# Fitting a helical minibinder to a DUF6984 surface

An exposed β-sheet poses a mixed chemical problem: oily and polar side chains lie next to one another, and covering the first can strip water from the second. Here the sheet and its flanking loops belong to a DUF6984 domain-containing protein from the Rhizobium/Agrobacterium group, and a 63-residue minibinder meets them with two helices.

Target sequence: MTVIWRELTAAERQIIQRLVRHASHGNIPATWDSEHYRAAEIDAFGSIRLRPRDKADLAAGAAARPVASAYFDDKEKPDPYGPLVDIILFEAAGVLCELQICRSDGGAILREIEADGIFLITCYEQHG

Starting binder: GEEEILKRYSELLRLAIRKLGRDFKPFQPEFQWANYAFQKKGSPEARKFLEEVIEEMEEILKQ

Co-folded model of the target and the binder:
């Protein structure tokens, strides 16, 4: 499958910006600025691989780890019992590498994820 | 099957979030990781991990 690198959509950019803002406690490192990334679609659910525009910023050989995560309710009318969309942002050696999106029940996502609607934004900050 | 475990996980997830609200956050990294690992790999190890998370959510809901 040919990998097509494209610009981030406005929605993707806004989601990433909210996640990195929380993970950095408001002091976003330059290497987490969403303007420095392009996206490649990696599945049918909206997950994307992230790559910095400047190859000098690529992290060679580092294992990916999560940075922040959130949920989104993909029903147009709020449904306190229905499934949720998981959103997990990954980095490797300080460089963003993937935004993973899937619904908690494995089903198809019913509407576009909106950054203003993500909730329970949680950091995966490591103490060591 | 796989569909059944994900439906069970998803049902319990929403109930645990409703019960705990912001107090759910300490569980979120492990629970999201378990679901991610299972949906990506589907291995016996990932399935066992997801089953353990399901049991933990059942305990949360009993309280």
């Amino acid at each position: 499958m040919t990998v097509i690198w494209r610009e981030l959509t406005a929605a993707e950019r806004q989601i990433i910006q909210r996640l990195v803002r929380h993970a950095s406690h408001g002091n976003i490192p330059a290497t987490w600025d969403s303007e420095h990334y392009r996206a490649a679609e990696i599945d049918a659910f909206g997950s994307i691989r992230l790559r910095p525009r400047d190859k000098a910023d690529l992290a060679a050989g580092a294992a990916a780890r999560p940075v922040a995560s959130a949920y989104f309710d993909d029903k147009e009318k709020p449904d306190p019992y229905g499934p949720l969309v998981d959103i997990i942002l990954f980095e490797a050696a300080g460089v963003l590498c993937e935004l993973q999106i899937c619904r908690s029940d494995g089903g198809a996502i019913l509407r576009e994820i909106e950054a203003d609607g993500i909730f329970l934004i949680t950091c995966y900050e490591q103490h060591g | 099957g796989e569909e059944e475990i994900l439906k069970r996980y998803s049902e319990l997830l929403r109930l645990a979030i409703r019960k705990l609200g912001r107090d759910f956050k300490p569980f979120q990294p492990e629970f999201q990781w378990a679901n991610y690992a299972f949906q990506k790999k589907g291995s016996p190890e990932a399935r066992k991990f997801l089953e353990e998370v399901i049991e933990e959510m059942e305990e949360i809901l009993k309280q």

Every structure and binding effect described here is computed, with nothing measured. Each round modifies the running best, initially the starting binder, and is judged against it. Residues belong to the binder unless marked as the target's.

## The loops and the sheet face

Round 1. What follows from histidine in place of Arg14 and phenylalanine in place of Trp33? On helix 1, Arg14 forms a salt bridge with target Asp73 and hydrogen bonds to a loop backbone. On helix 2, Trp33 rests on target Pro66 and Phe90.

Prediction: The modelled interaction gets stronger, and both substitutions are kept. His14 retains backbone hydrogen bonds to target Asp79 and Gly82 but loses the salt bridge, while Phe33 only grazes target Phe90. These thinner contacts do not explain the gain.

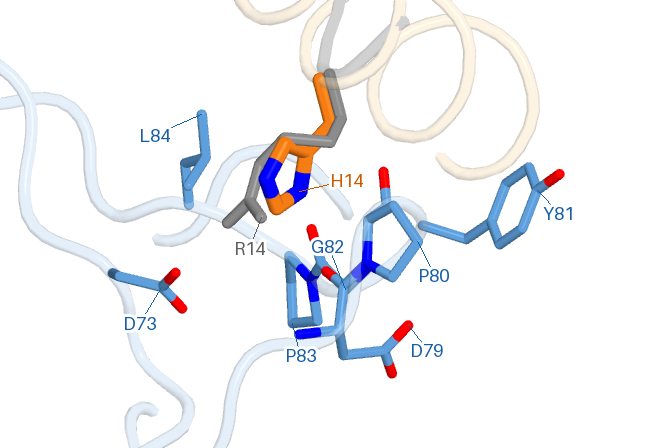
Histidine (orange) in place of Arg14 (gray), with target residues including Asp73, Asp79 and Gly82 in blue. In every panel, a dashed line is a polar contact in that particular model; the description keeps to bonds found in a majority of the models.

Round 2. What about valine in place of Leu6 and alanine in place of Lys40? Leu6, on helix 1, lies against target Asp105, and Lys40, on helix 2, brushes target Gln100.

Prediction: A large predicted loss. Val6 still meets target Asp105, and Ala40 has no lasting contact. So small a contact change leaves the result unexplained, although valine's poor helix propensity may contribute.

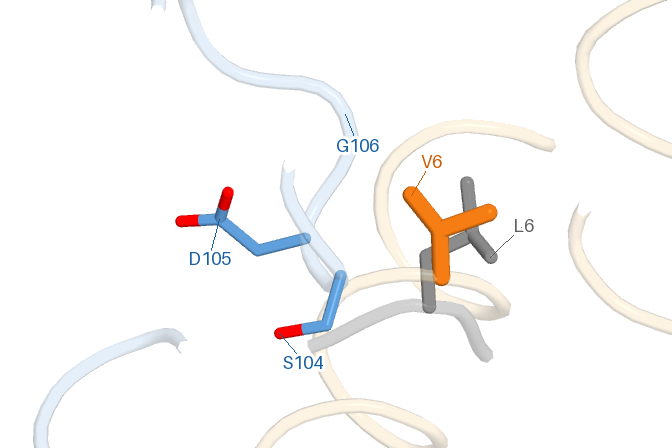
Valine in place of Leu6, near target Ser104, Asp105 and Gly106.

## The middle of the sheet

Round 3. How does helix 2 fare with tyrosine in place of Gln32 and leucine in place of Asn35? Gln32 hydrogen bonds to target Ser69 and the Ala70 backbone, and Asn35 to target Asp86.

Prediction: The pair is predicted to destabilize the complex greatly, and no reliable pose emerges. Tyrosine may be too bulky here, and leucine's side chain cannot hydrogen bond.

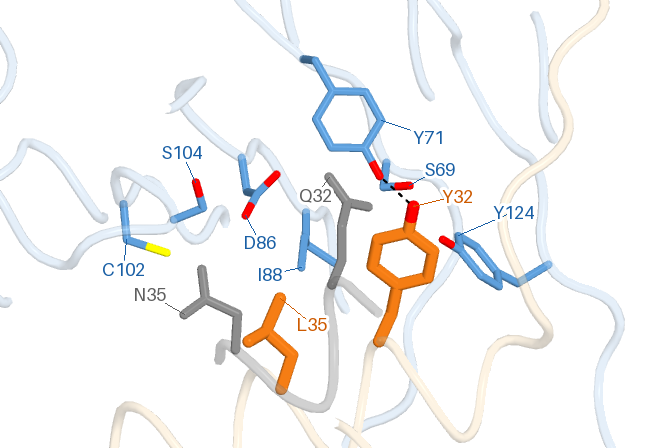
Tyrosine in place of Gln32 and leucine in place of Asn35, near target Ser69, Tyr71 and Asp86.

Round 4. What happens with serine in place of Asn35 and glutamate in place of Tyr36? Asn35 bonds to target Asp86, while Tyr36 covers target Phe90 and Gln100.

Prediction: The variant badly underperforms in silico, and its placement is uncertain. Serine may fall short of the aspartate, while glutamate would bring charge onto a partly oily patch.

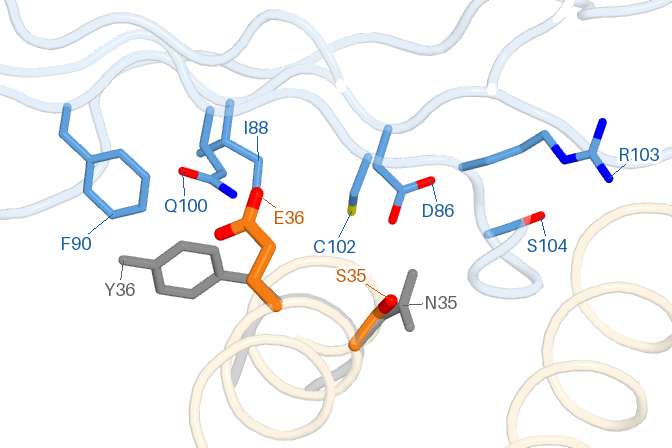
Serine in place of Asn35 and glutamate in place of Tyr36, overlaid on the earlier pose near target Asp86 and Phe90.

Round 5. What comes of asparagine in place of Leu6 and arginine in place of Gln32? Leu6 touches target Asp105, and Gln32 sits among target Ser69, Tyr71, Asp86 and Ile88.

Prediction: The modelled interaction gets much weaker, with no dependable pose. Arginine may not fit the glutamine's space despite the nearby acid, and asparagine may loosen helix 1.

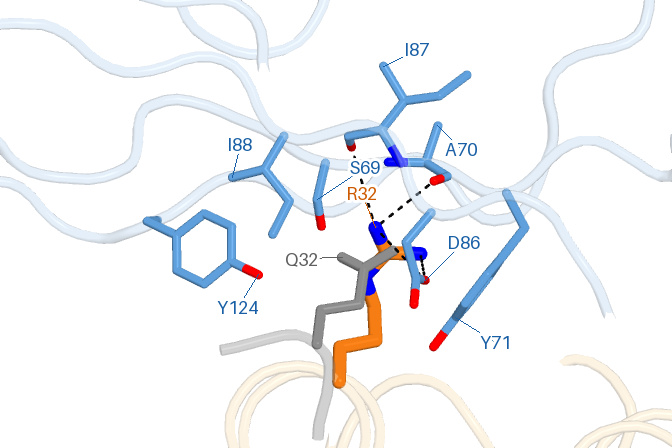
Arginine in place of Gln32, near target Ser69, Tyr71 and Asp86.

## The flanks of the site

Round 6. What is the effect of isoleucine in place of Phe24 and phenylalanine in place of Pro29? Early in helix 2, Phe24 contacts target Tyr71 and Pro29 contacts target Tyr124.

Prediction: The pair is predicted to improve binding and is carried forward. Ile24 meets target Leu120. Phe29 spreads across target Pro66, Ile88, Phe90 and Tyr124, with a backbone hydrogen bond to the last. Burying this hydrophobic patch probably helps, as might removing a helical proline, but neither substitution is tested alone.

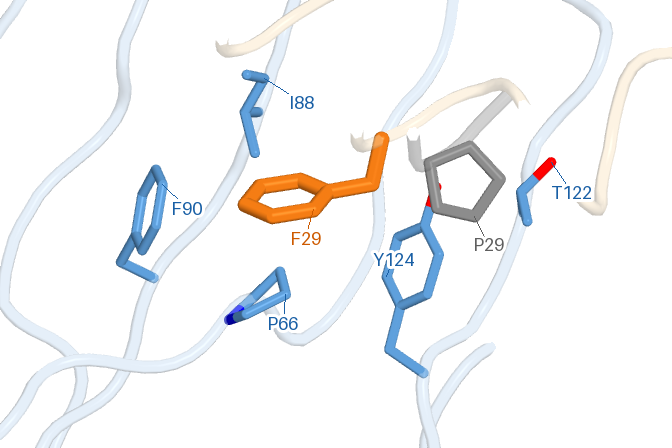
Phenylalanine in place of Pro29, near target Pro66, Ile88, Phe90 and Tyr124.

Round 7. How about phenylalanine in place of Arg18 and asparagine in place of Lys25? Arg18 leans on target Pro80 and Tyr81. Lys25 runs along target Leu120 and Thr122 and bonds to the target's Ile121 backbone.

Prediction: A large predicted loss follows. Neither new residue keeps a steady hold on the target, suggesting that these edges suit long, flexible side chains.

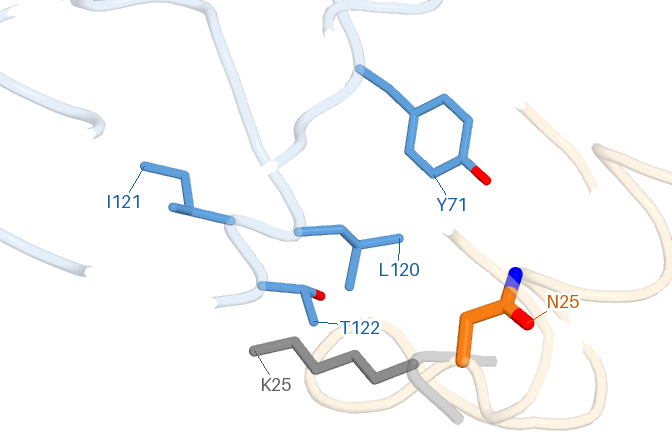
Asparagine in place of Lys25, near target Leu120, Ile121 and Thr122.

Round 8. What results from arginine in place of His14 and isoleucine in place of Phe33? His14 now bonds to the backbone of target Pro80 and Gly82, and Phe33 touches target Phe90.

Prediction: This variant outperforms the running best in silico and replaces it. Arg14 recovers the salt bridge to target Asp73, despite nearby target Lys75, and bonds to the loop backbone. Ile33 skims target Ile88, Phe90 and Gln100. The salt bridge may help, though round 1 gains while losing it. Both rounds shrink residue 33, hinting that bulk there is unnecessary.

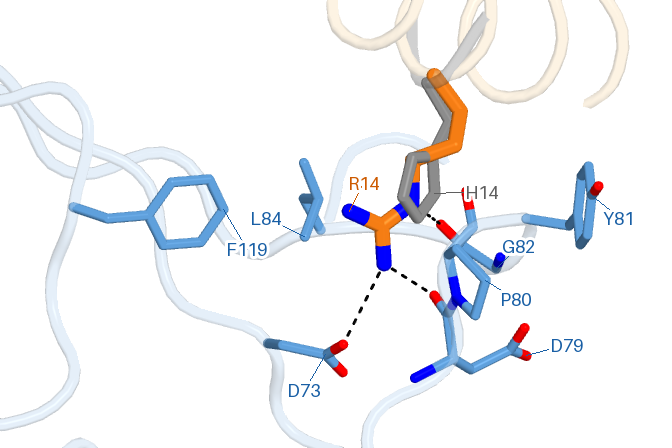
Arginine in place of His14, near target Asp73, Asp79 and Gly82.

## Polar contacts along helix 2

Round 9. What happens with glutamate in place of both Leu13 and Gln32? Both touch target Tyr71, and Gln32 now also hydrogen bonds to target Asp86.

Prediction: The changes are predicted to impair binding severely, leaving no trustworthy pose. Glu32 would lack the amide's hydrogen bond donor and probably repel the aspartate, while Glu13 would put charge into a hydrophobic contact.

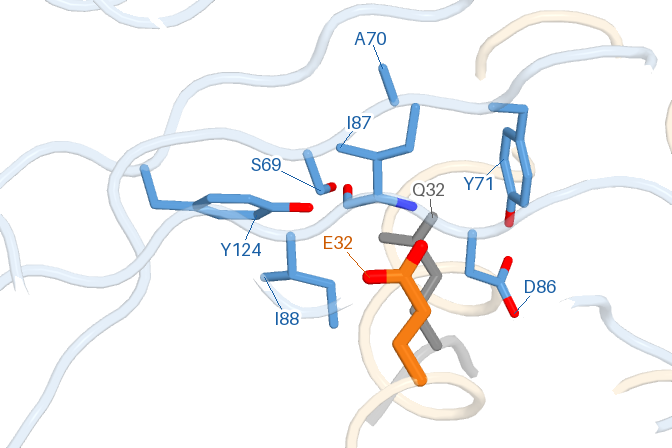
Glutamate in place of Gln32, overlaid on the earlier pose near target Ser69 and Asp86.

Round 10. How does the binder respond to aspartate in place of Gln39 and arginine in place of Lys40? Gln39 touches target Cys102 and bonds to the target's Arg103 backbone. Lys40 now bonds to the backbone of target Ile42.

Prediction: The modelled interaction becomes far weaker, and the binder cannot be placed reliably. Shorter aspartate and bulkier arginine may each miss the geometry of those backbone bonds.

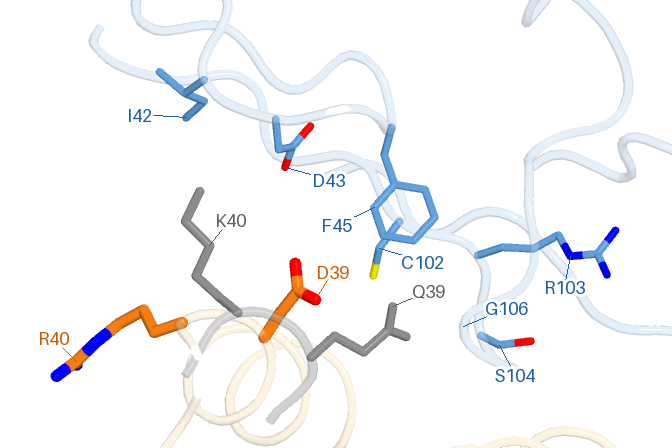
Aspartate in place of Gln39 and arginine in place of Lys40, overlaid on the earlier pose near target Ile42 and Arg103.

Round 11. What about threonine in place of Gln32 and lysine in place of Gln39? Gln32 bonds to target Ser69, Ala70 and Asp86, and Gln39 to target Arg103.

Prediction: The predicted loss is large. Thr32 touches target Asp86 and Ile88 but makes none of those bonds, while Lys39 shifts its backbone bond to target Gly106 and reaches target Phe45. The new contacts apparently cannot replace the old network.

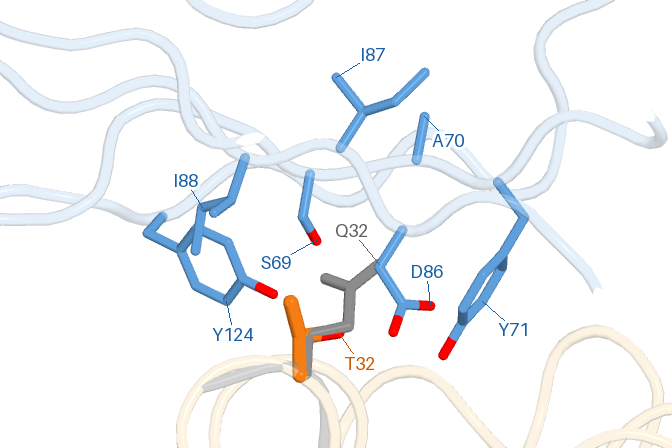
Threonine in place of Gln32, near target Ser69, Asp86 and Ile88.

Round 12. What follows from aspartate in place of Tyr9 and valine in place of Gln32? Tyr9 rests against target Ser104, and Gln32 links target Ser69, Ala70 and Asp86.

Prediction: The pair is predicted to destabilize the complex sharply, and the pose is unresolved. Valine would leave those polar groups without a side-chain partner, and aspartate may be unwelcome near target Asp105.

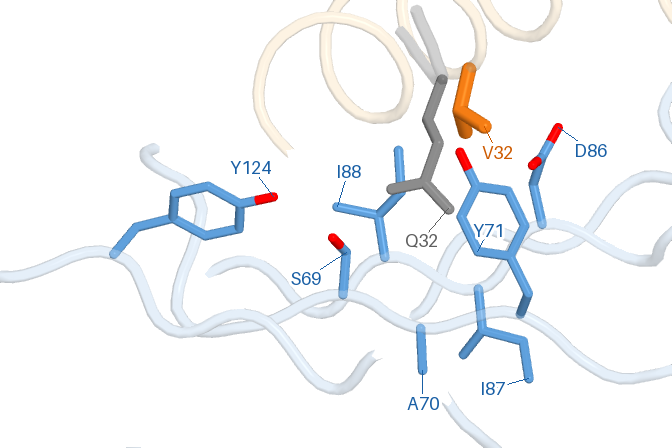
Valine in place of Gln32, overlaid on the earlier pose near target Ser69, Ala70 and Asp86.

## Around the target's aromatic residues

Round 13. What does phenylalanine do in place of both Leu13 and Tyr36? Leu13 meets target Tyr71, and Tyr36 now lies on target Gln100 and Cys102.

Prediction: The variant underperforms in silico by a wide margin. Phe13 adds target Leu84 and Phe36 adds target Asp86, Ile88 and Ile101, but Ile17 loses target Tyr71. Extra contact can carry a cost: Phe13 may crowd its neighbour, and Phe36 may shield an acid from water.

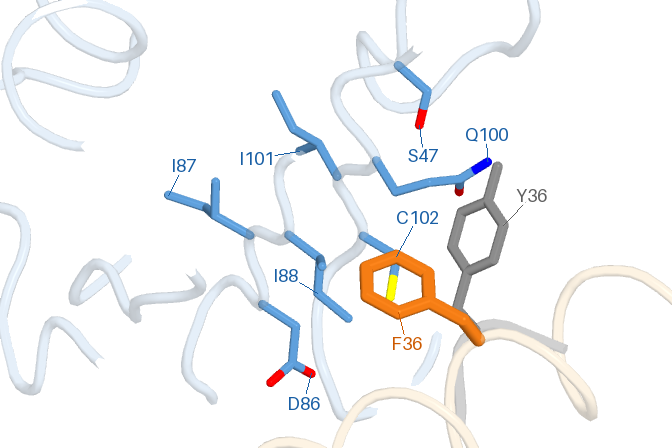
Phenylalanine in place of Tyr36, near target Asp86, Ile88 and Gln100.

Round 14. How do glutamate in place of Lys25 and tryptophan in place of Phe29 fare? Lys25 bonds to the target's Ile121 backbone, and Phe29 covers the hydrophobic patch.

Prediction: They are predicted to impair binding greatly. Glu25 loses the bond, although Arg22 picks it up, and Trp29 keeps target Pro66 and Tyr124 but leaves target Ile88 and Phe90. The larger ring seems to fit less well.

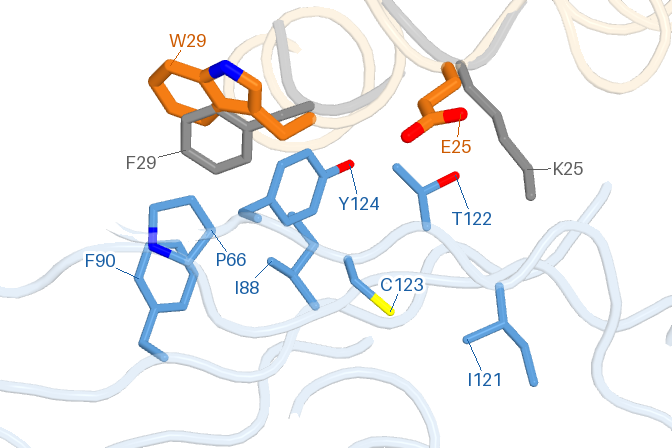
Glutamate in place of Lys25 and tryptophan in place of Phe29, near target Pro66, Thr122 and Tyr124.

Round 15. What comes of phenylalanine in place of Leu13 and methionine in place of Gln28? Both original residues touch target Tyr71, and Gln28 hydrogen bonds to target Ser69, Leu120 and Thr122.

Prediction: The modelled interaction gets much weaker. Phe13 again reaches target Leu84, Met28 nestles in without hydrogen bonds, and Gln32 loses its bond to target Asp86. Nonpolar contact may be a poor exchange for these bonds.

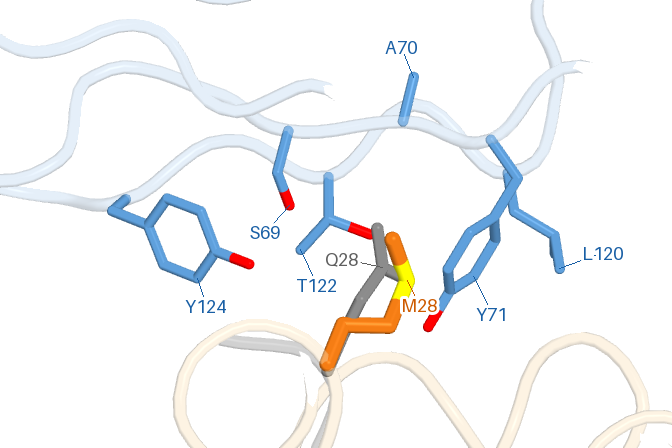
Methionine in place of Gln28, near target Ser69, Leu120 and Thr122.

Round 16. What happens with glutamine in place of Phe29 and leucine in place of Tyr36? Phe29 spans target Pro66, Ile88, Phe90 and Tyr124, while Tyr36 contacts target Gln100 and Cys102.

Prediction: A predicted loss, though milder than the preceding ones. Gln29 touches target Tyr124 and bonds to the target's Cys123 backbone but abandons the rest of the patch. Leu36 reaches target Ile88 and Phe90, perhaps compensating in part.

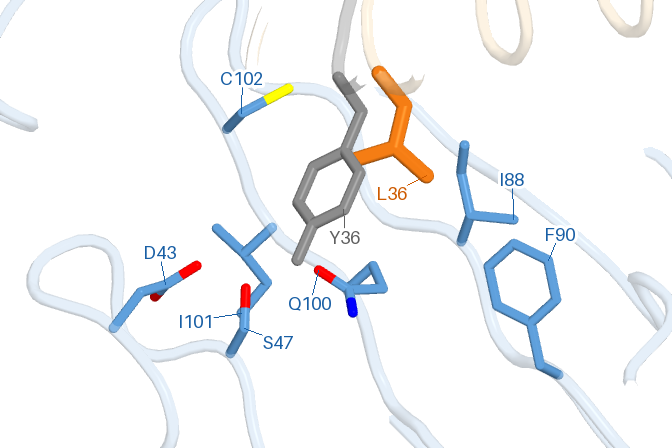
Leucine in place of Tyr36, near target Ile88, Phe90 and Gln100.

Round 17. What about phenylalanine in place of Leu13 and asparagine in place of Ile24? Leu13 sits against target Tyr71, and Ile24 has only glancing contact with target Leu120.

Prediction: The variant strongly underperforms in silico, without a credible pose. Crowding at position 13 may contribute, or asparagine may disturb the binder's own packing.

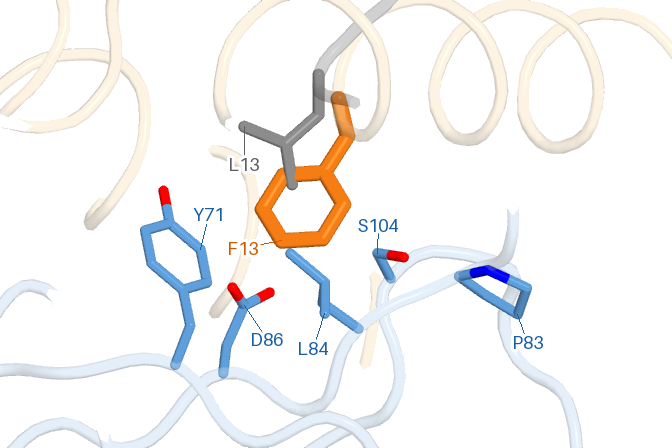
Phenylalanine in place of Leu13, overlaid on the earlier pose near target Tyr71 and Leu84.

## The whole interface

The overall best comes from round 8 and is predicted to bind far better than the start. It carries isoleucine in place of Phe24, phenylalanine in place of Pro29 and isoleucine in place of Trp33, with Arg14 restored.

Final binder: GEEEILKRYSELLRLAIRKLGRDIKPFQFEFQIANYAFQKKGSPEARKFLEEVIEEMEEILKQ

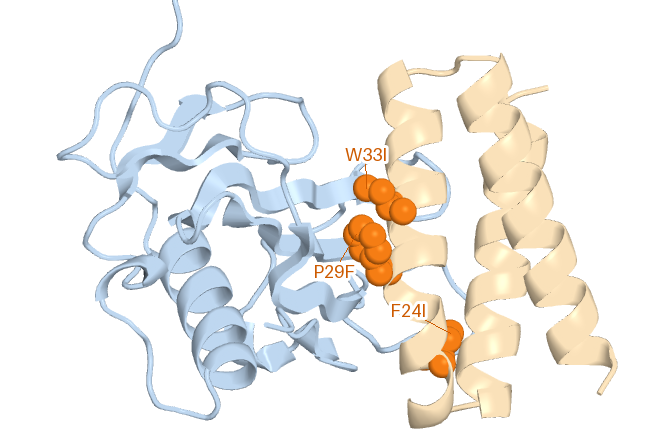
The final complex, with the target pale blue, the binder pale orange and side chains that differ from the start as orange spheres.

Because substitutions come in pairs, preferences at single positions are inferences. The predictions favor a polar centre of neutral amides, with Gln28, Gln32 and Asn35 bonding around target Ser69 and Asp86, and Gln39 reaching the target's backbone. Beside it, they favor phenylalanine at 29 over the hydrophobic patch, modest aliphatic residues at 13, 24 and 33, and tyrosine at 36. At the rim they favor long basic side chains: Arg14 toward target Asp73, Arg18 on target Tyr81 and Lys25 toward target Ile121.

The predictions argue against replacing Gln32, enlarging residues 13 or 29, and adding acids to the binding face. They also disfavor trading well-placed hydrogen bonds for more nonpolar contact.